Substitutions in an antibody Fv directed at SMU_1296

The target was the GST C-terminal domain of the uncharacterized GST-like protein SMU_1296 from Streptococcus mutans serotype c.

Target sequence: DWAQRTEVLNWLFWQMGAAPFVGGGFGHFFSYAPEKLEYPINRFTMETKRQLDLLNKELANKPYIAGEDYTIADIAIWSWYGRLAQDALYEGAYKFLALGTYQHLLDWTERIAQRPAVKRALEVDYKAIK

Starting Fv, numbered sequentially along each chain: VH: QVQLQESGPGLVKPSETLSLTCTVSGFSMLFNLWHWVRQAPGKGLEWLGVIFVNEPPHYNTPFTSRLTISVDTSKNQFSLKLSSVTAADTAVYYCARADLLAIDHWGQGTLVTVSS VL: EIVLTQSPDFQSVTPKEKVTITCRASQSIRNRVHWYQQKPDQSPKLLIKHADQLESGIPSRFSGSGSGTDFTLTINSLEAEDAATYYCQQDLFVPETFGQGTKLEIK

A model of the two together, with the target as the first chain:
Amino acid sequence: DWAQRTEVLNWLFWQMGAAPFVGGGFGHFFSYAPEKLEYPINRFTMETKRQLDLLNKELANKPYIAGEDYTIADIAIWSWYGRLAQDALYEGAYKFLALGTYQHLLDWTERIAQRPAVKRALEVDYKAIK
Amino acid sequence: QVQLQESGPGLVKPSETLSLTCTVSGFSMLFNLWHWVRQAPGKGLEWLGVIFVNEPPHYNTPFTSRLTISVDTSKNQFSLKLSSVTAADTAVYYCARADLLAIDHWGQGTLVTVSS
Amino acid sequence: EIVLTQSPDFQSVTPKEKVTITCRASQSIRNRVHWYQQKPDQSPKLLIKHADQLESGIPSRFSGSGSGTDFTLTINSLEAEDAATYYCQQDLFVPETFGQGTKLEIK
Repeated sequence: DWAQRTEVLNWLFWQMGAAPFVGGGFGHFFSYAPEKLEYPINRFTMETKRQLDLLNKELANKPYIAGEDYTIADIAIWSWYGRLAQDALYEGAYKFLALGTYQHLLDWTERIAQRPAVKRALEVDYKAIK
Repeated sequence: QVQLQESGPGLVKPSETLSLTCTVSGFSMLFNLWHWVRQAPGKGLEWLGVIFVNEPPHYNTPFTSRLTISVDTSKNQFSLKLSSVTAADTAVYYCARADLLAIDHWGQGTLVTVSS
Repeated sequence: EIVLTQSPDFQSVTPKEKVTITCRASQSIRNRVHWYQQKPDQSPKLLIKHADQLESGIPSRFSGSGSGTDFTLTINSLEAEDAATYYCQQDLFVPETFGQGTKLEIK
């Protein structure tokens, strides 16, 4: 289905452009920079929250990001935004970004976390993170 | 040493606005979460809302139309206004600070009575 | 909204006994449960954060455990000063919520 394939590809491209602002931007200044610099943190927080809001609104009416089915788009997006929503990337970021307000994103995050293959992958990641 | 101190009128008439201020010392207002929690006499704790500096506040659902939480960083204060109060709003009101993990500092609380 | 149900509501206990208080969430809240102690006419005081992390300055007789929907606060050898009301709280979802409280009294 070309419409379905296009939707999946659009989200993959979105993620490729968006995720660096989370990892290279927000994560760097929030967690790893030697000083807490207000301006860069606020700038990348604004962008990160804009992306979270977009994802949350899209997930309001569908179980997965490209529709009714779990696709490679979900895999790609979940690796950053799902892990962020699990409070698994940057200590304190869950509260700081107010992740508790993004109900649809949280539901989607948990839905994917419960998949057997994801559970197996997280066992390795859990040990590495902690 | 960190301190949080609630201030404001202890008596408010029904239908008027309850207004409280929390004065903060020992912390920057930035990078902290500023909460209001209340406790009606003989009852449990009820979360009212939270504000992060330069962000919109988040309110408990029953209060979204009546509650305003704001921050004044120049005075190291954050505030609560609750409009259209009734006797059901009589409670001890606590301001509190959360680091990015949990609420770890509480004010001593102030009793506000709503009565004619 | 997440409902936290504590058990028991009230317990009269003997000093030096082990006390367990439970908190059950209406849905999974991961490990984002915090425990507070409130003595009469005092503000709440943080005891445990994130289910099992003891707050600095809190005696080691306090401990927490659990994940998902079922959590416990344990006081291993109760002291008279532990007479208080204990609350669990979740902050995974907004609005944040508290349990109804568990009052401990000393015999």

All structures and binding effects were computed rather than measured.

The complex bearing heavy-chain Asn54Tyr was predicted to be about as tight as the starting one. In CDR-H2, Asn54 only grazed target Glu38, whereas the tyrosine lay against this helix residue and hydrogen-bonded to it. The new bond may have done little more than replace bonds to water. The starting design remained the incumbent, the best design so far and the basis for the next variant.

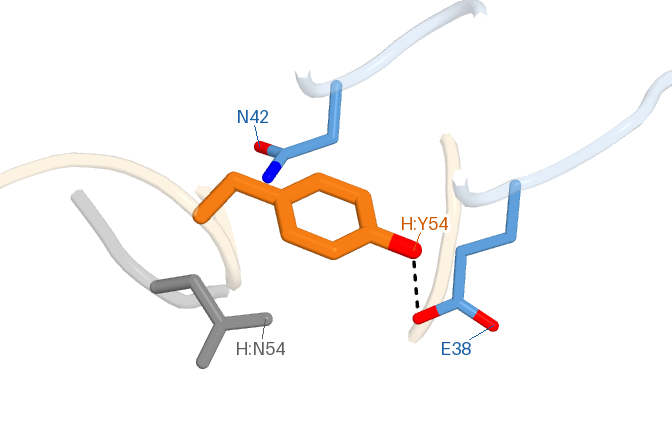
Heavy-chain Asn54Tyr with target Glu38 and Asn42, showing the old side chain in gray, the new one in orange and target residues in blue. Each close-up shows one of several predicted models, with close polar atoms joined by dashes; the discussion ignores those that don't recur across predictions.

Relative to the incumbent, light-chain Glu96Trp greatly weakened the modelled association. Glu96, in CDR-L3, formed a salt bridge with target Lys95. The tryptophan could not be placed reliably, so its contacts were unknown. Removing a charge partner of the lysine probably contributed to the loss, although the bulk of the indole may also have mattered. Glu96 was retained.

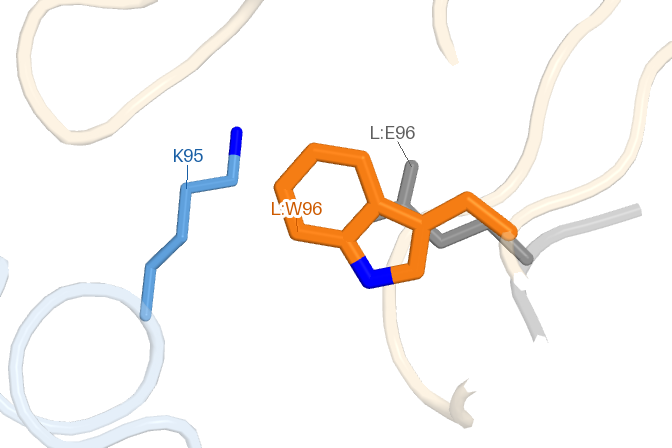
Light-chain Glu96Trp with target Lys95.

In the light-chain Leu92Tyr variant, interaction with the target was predicted to be favoured. Both residues at this CDR-L3 position touched target Tyr94 and hydrogen-bonded to it through their backbone, but the tyrosine also reached target Leu106. Elsewhere, light-chain Arg30 lost its hydrogen bond to the backbone of target Ala85, and light-chain Arg32 no longer held its charge close to the like charge of target Lys95. Wider nonpolar contact and reduced repulsion could each have contributed. This variant became the incumbent.

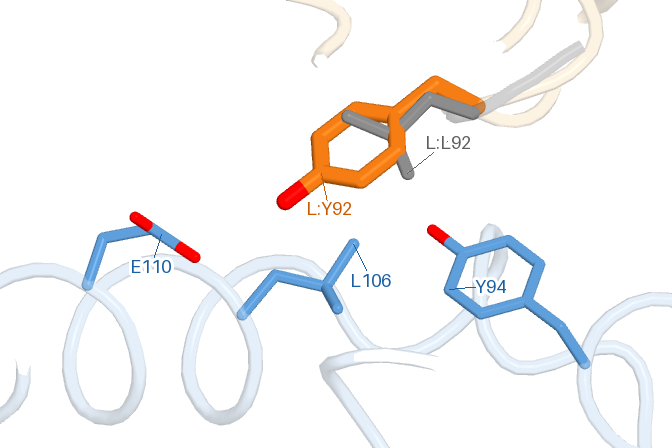
Light-chain Leu92Tyr with target Tyr94, Leu106 and Glu110.

Adding light-chain Arg32Phe made the computed binding weaker. Arg32, in CDR-L1, formed a salt bridge with target Asp87 and rested against target Tyr94 and Lys95. The phenylalanine touched Asp87 and Tyr94 but offered the carboxylate neither a countercharge nor a hydrogen bond, which probably explained the decline. A new contact between heavy-chain Phe31 and target Lys36 did not compensate, and the swap was dropped.

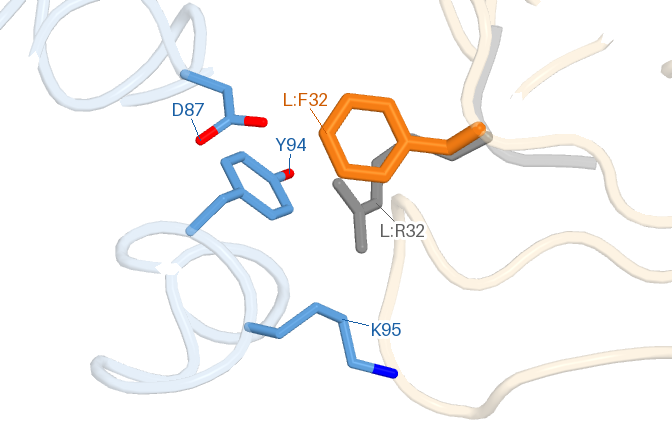
Light-chain Arg32Phe with target Asp87, Tyr94 and Lys95.

With heavy-chain Leu100Tyr, the complex was expected to be about as stable as the incumbent's. Leucine and tyrosine at this CDR-H3 position met the same largely nonpolar patch, made up of target Phe30, Gly92 and Phe96. The larger ring found no new partner, while light-chain Arg32 and Asp91 lost their close packing against target Lys95. The patch appeared to accept either side chain, and Leu100 stayed.

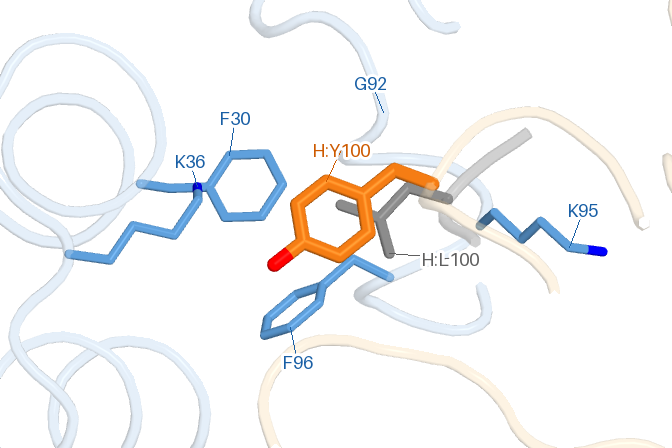
Heavy-chain Leu100Tyr with target Phe30, Lys36, Gly92, Lys95 and Phe96.

Compared with the incumbent, light-chain Arg32His weakened the predicted association. The histidine contacted target Asp87 and Tyr94, replacing the arginine's salt bridge to Asp87 with a hydrogen bond, and did not touch target Lys95. Histidine is shorter than arginine and mostly uncharged at neutral pH, so the result suggested that a hydrogen bond could not stand in for the ion pair. Arg32 was kept.

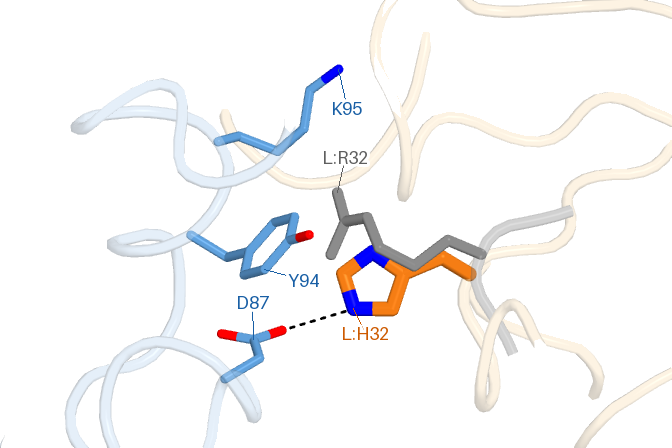
Light-chain Arg32His with target Asp87, Tyr94 and Lys95.

Under the light-chain Arg32Gln swap, the modelled interaction was disfavoured. Glutamine preserved the contact with target Tyr94 but lost those with Asp87 and Lys95, and it was not carried forward. Phenylalanine, histidine and glutamine had all kept Tyr94, given up the salt bridge and fared worse, pointing to arginine's charge and reach as the useful properties here.

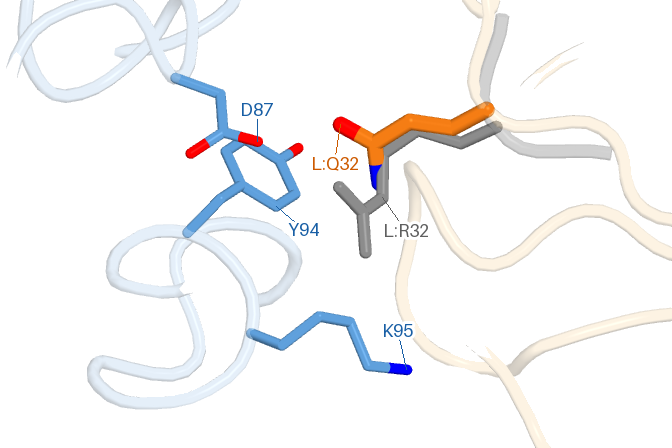
Light-chain Arg32Gln with target Asp87, Tyr94 and Lys95.

Introducing heavy-chain Phe31Met made no clear difference to predicted binding. In the incumbent, this CDR-H1 phenylalanine lay against target Glu38, Ile41 and Phe96. The flexible methionine kept Phe96 and exchanged the others for target Phe30. One set of packing contacts apparently replaced another of similar value, and the incumbent was unchanged.

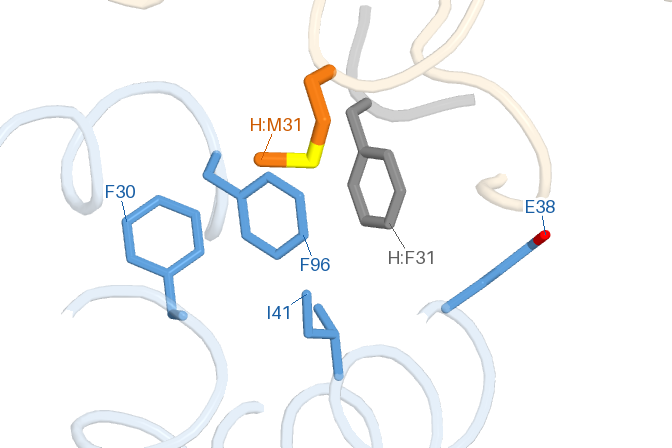
Heavy-chain Phe31Met with target Phe30, Glu38, Ile41 and Phe96.

The complex carrying light-chain Phe93Leu was predicted to be tighter than the incumbent's. In CDR-L3, the phenylalanine had leaned on target Leu106, whereas the leucine sat against target Gln103. Heavy-chain Phe31 also gained contact with target Lys36, and light-chain Arg30 recovered its hydrogen bond to the backbone of target Ala85. The local exchange alone did not explain the gain, but the smaller side chain may have let the loops settle more favourably. This variant, which also carried light-chain Tyr92, became the incumbent.

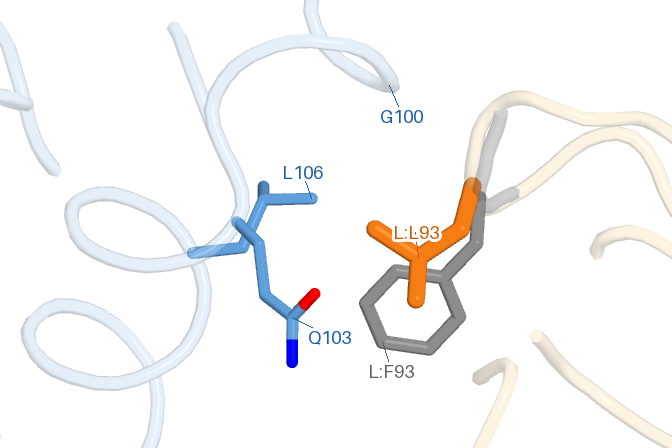
Light-chain Phe93Leu with target Gly100, Gln103 and Leu106.

Relative to that incumbent, heavy-chain Phe52Gln strengthened the computed association. The CDR-H2 phenylalanine had rested on target Phe96, while the glutamine hydrogen-bonded to that residue's backbone. Nearby, heavy-chain Glu55 gained a salt bridge with target Lys49. An amide can satisfy a backbone polar group as a phenyl ring cannot, and this, together with the new ion pair, probably outweighed the lost aromatic contact. The swap was carried forward.

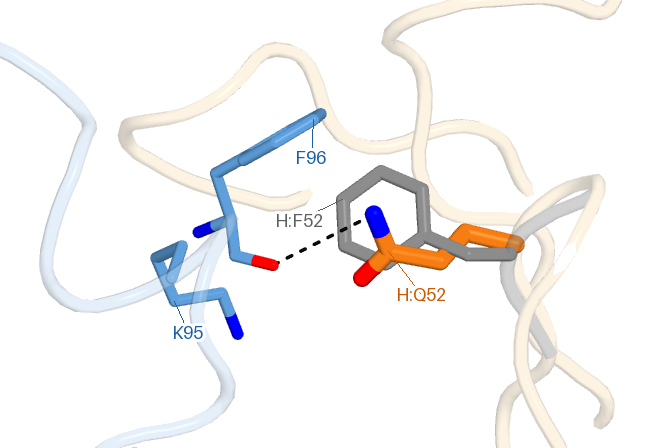
Heavy-chain Phe52Gln with target Lys95 and Phe96.

In the light-chain Asp91Asn variant, interaction was predicted to be strongly disfavoured. Asp91, in CDR-L3, lay against target Lys95 and formed a salt bridge with it. Asparagine, nearly the same size and shape, maintained the contact without the bridge. The large loss therefore most likely reflected the missing negative charge, consistent with the earlier result at light-chain Glu96, which paired with the same lysine. Asp91 was retained.

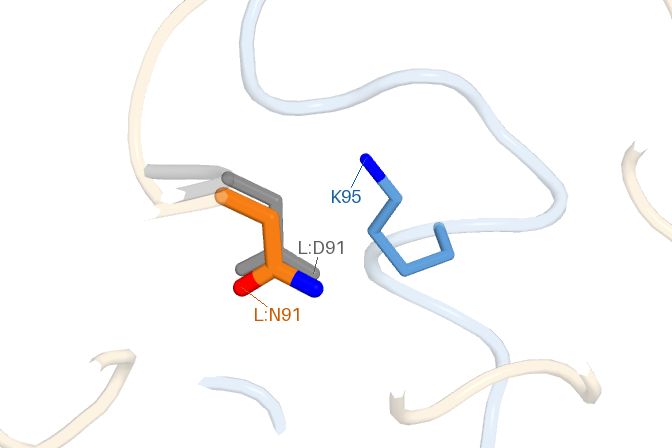
Light-chain Asp91Asn with target Lys95.

Adding heavy-chain Leu30Ser left the expected binding about the same. The CDR-H1 leucine touched target Glu38, and the serine hydrogen-bonded to it instead. Glutamate offers both a short aliphatic stem and a polar tip, and the two ways of engaging it seemed roughly equivalent. The incumbent kept Leu30.

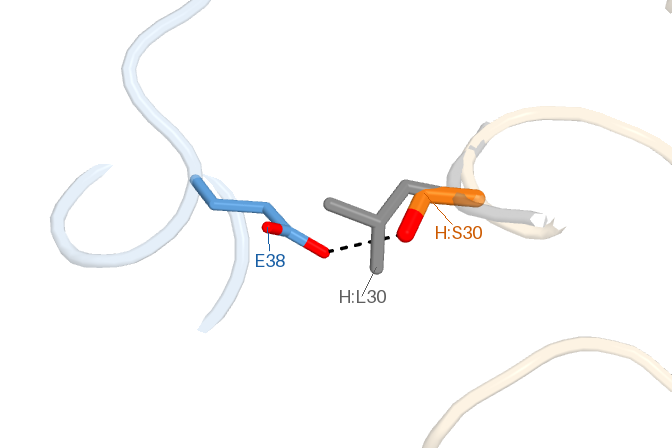
Heavy-chain Leu30Ser with target Glu38.

The complex with light-chain Arg30Gln was modelled as about equal in strength to the incumbent's. By this stage the CDR-L1 arginine hydrogen-bonded to the backbone of target Ala85, contacted target Gln86 and formed a salt bridge with target Glu110. Glutamine only brushed these residues, while light-chain Leu93 gained contact with target Leu106. That gain may have offset the losses, or the arginine's bonds may have been worth little in competition with water; the contacts did not settle which. The swap was not adopted.

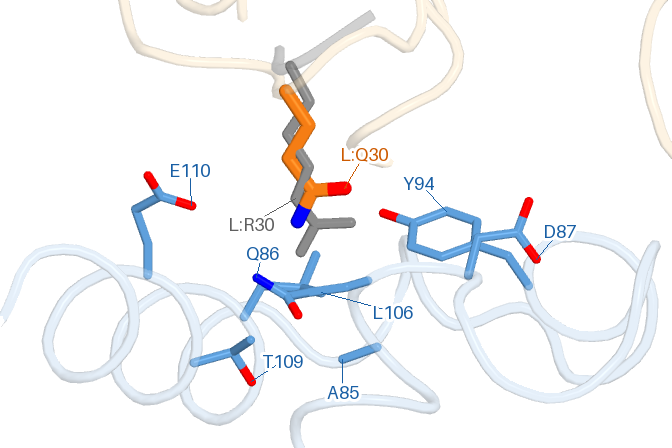
Light-chain Arg30Gln with nearby target residues, including Ala85, Gln86, Leu106 and Glu110.

Against the incumbent, light-chain Val33Leu did not appreciably alter the predicted association. Neither residue at this CDR-L1 position made persistent contact with the target, so a conservative increase in size presumably had little bearing on the interface. Val33 stayed.

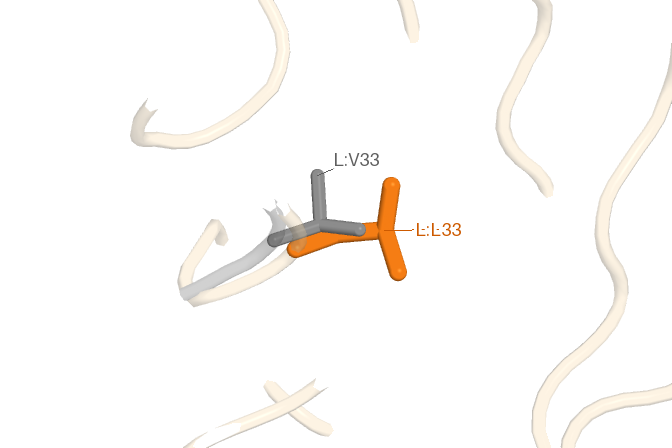
Light-chain Val33Leu, with no target residue near enough to be drawn.

Under the light-chain Val94Gln swap, the computed interaction was essentially unaffected. Both residues at this CDR-L3 position sat against target Gly100 and Thr101 and made a backbone-to-backbone hydrogen bond with Gly100. Such a bond uses no side-chain atoms, which probably explained the tolerance. Val94 was kept.

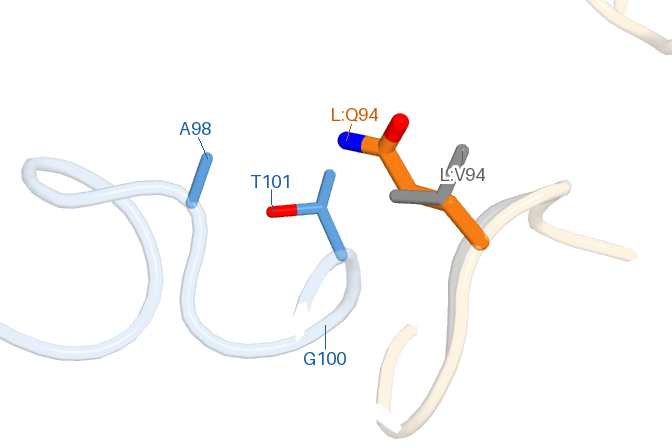
Light-chain Val94Gln with target Ala98, Gly100 and Thr101.

The best design overall combined heavy-chain Phe52Gln with light-chain Leu92Tyr/Phe93Leu. It was predicted to bind far better than the starting Fv, and its interface was modelled with confidence.

Final Fv: VH: QVQLQESGPGLVKPSETLSLTCTVSGFSMLFNLWHWVRQAPGKGLEWLGVIQVNEPPHYNTPFTSRLTISVDTSKNQFSLKLSSVTAADTAVYYCARADLLAIDHWGQGTLVTVSS VL: EIVLTQSPDFQSVTPKEKVTITCRASQSIRNRVHWYQQKPDQSPKLLIKHADQLESGIPSRFSGSGSGTDFTLTINSLEAEDAATYYCQQDYLVPETFGQGTKLEIK

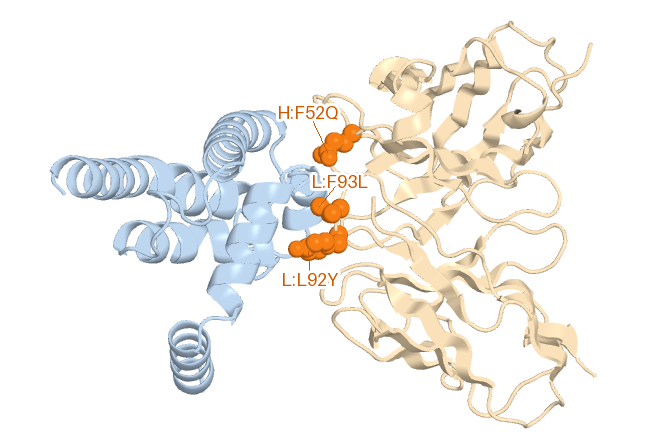
The whole final complex, with the target in pale blue, the binder in pale orange and side chains that differ from the start as orange spheres.

Taken together, the predictions favoured a binder that met target Lys95 and Asp87 with opposite charges. Light-chain Asp91 and Glu96 supplied the acids for Lys95, and the swaps at these positions caused the largest predicted losses, even when shape was conserved. Light-chain Arg32 supplied a long, positive side chain for Asp87 and outperformed every replacement tried. A salt bridge did not by itself mark a position as essential, however, since light-chain Arg30 could be exchanged for glutamine at no clear cost.

Around these charges, the predictions preferred a tyrosine at light-chain 92 that reached target Leu106, leucine over phenylalanine at light-chain 93, and a glutamine at heavy-chain 52 that could bond to the backbone of target Phe96. Heavy-chain 31 and 100 accepted either of the sizeable, largely nonpolar side chains examined at each, and heavy-chain 30 and 54 and light-chain 33 and 94 tolerated the swaps tried. The models argued against neutralizing the partners of target Lys95 and Asp87, and against assuming that an aromatic ring would improve a contact where a smaller or polar side chain might fit better.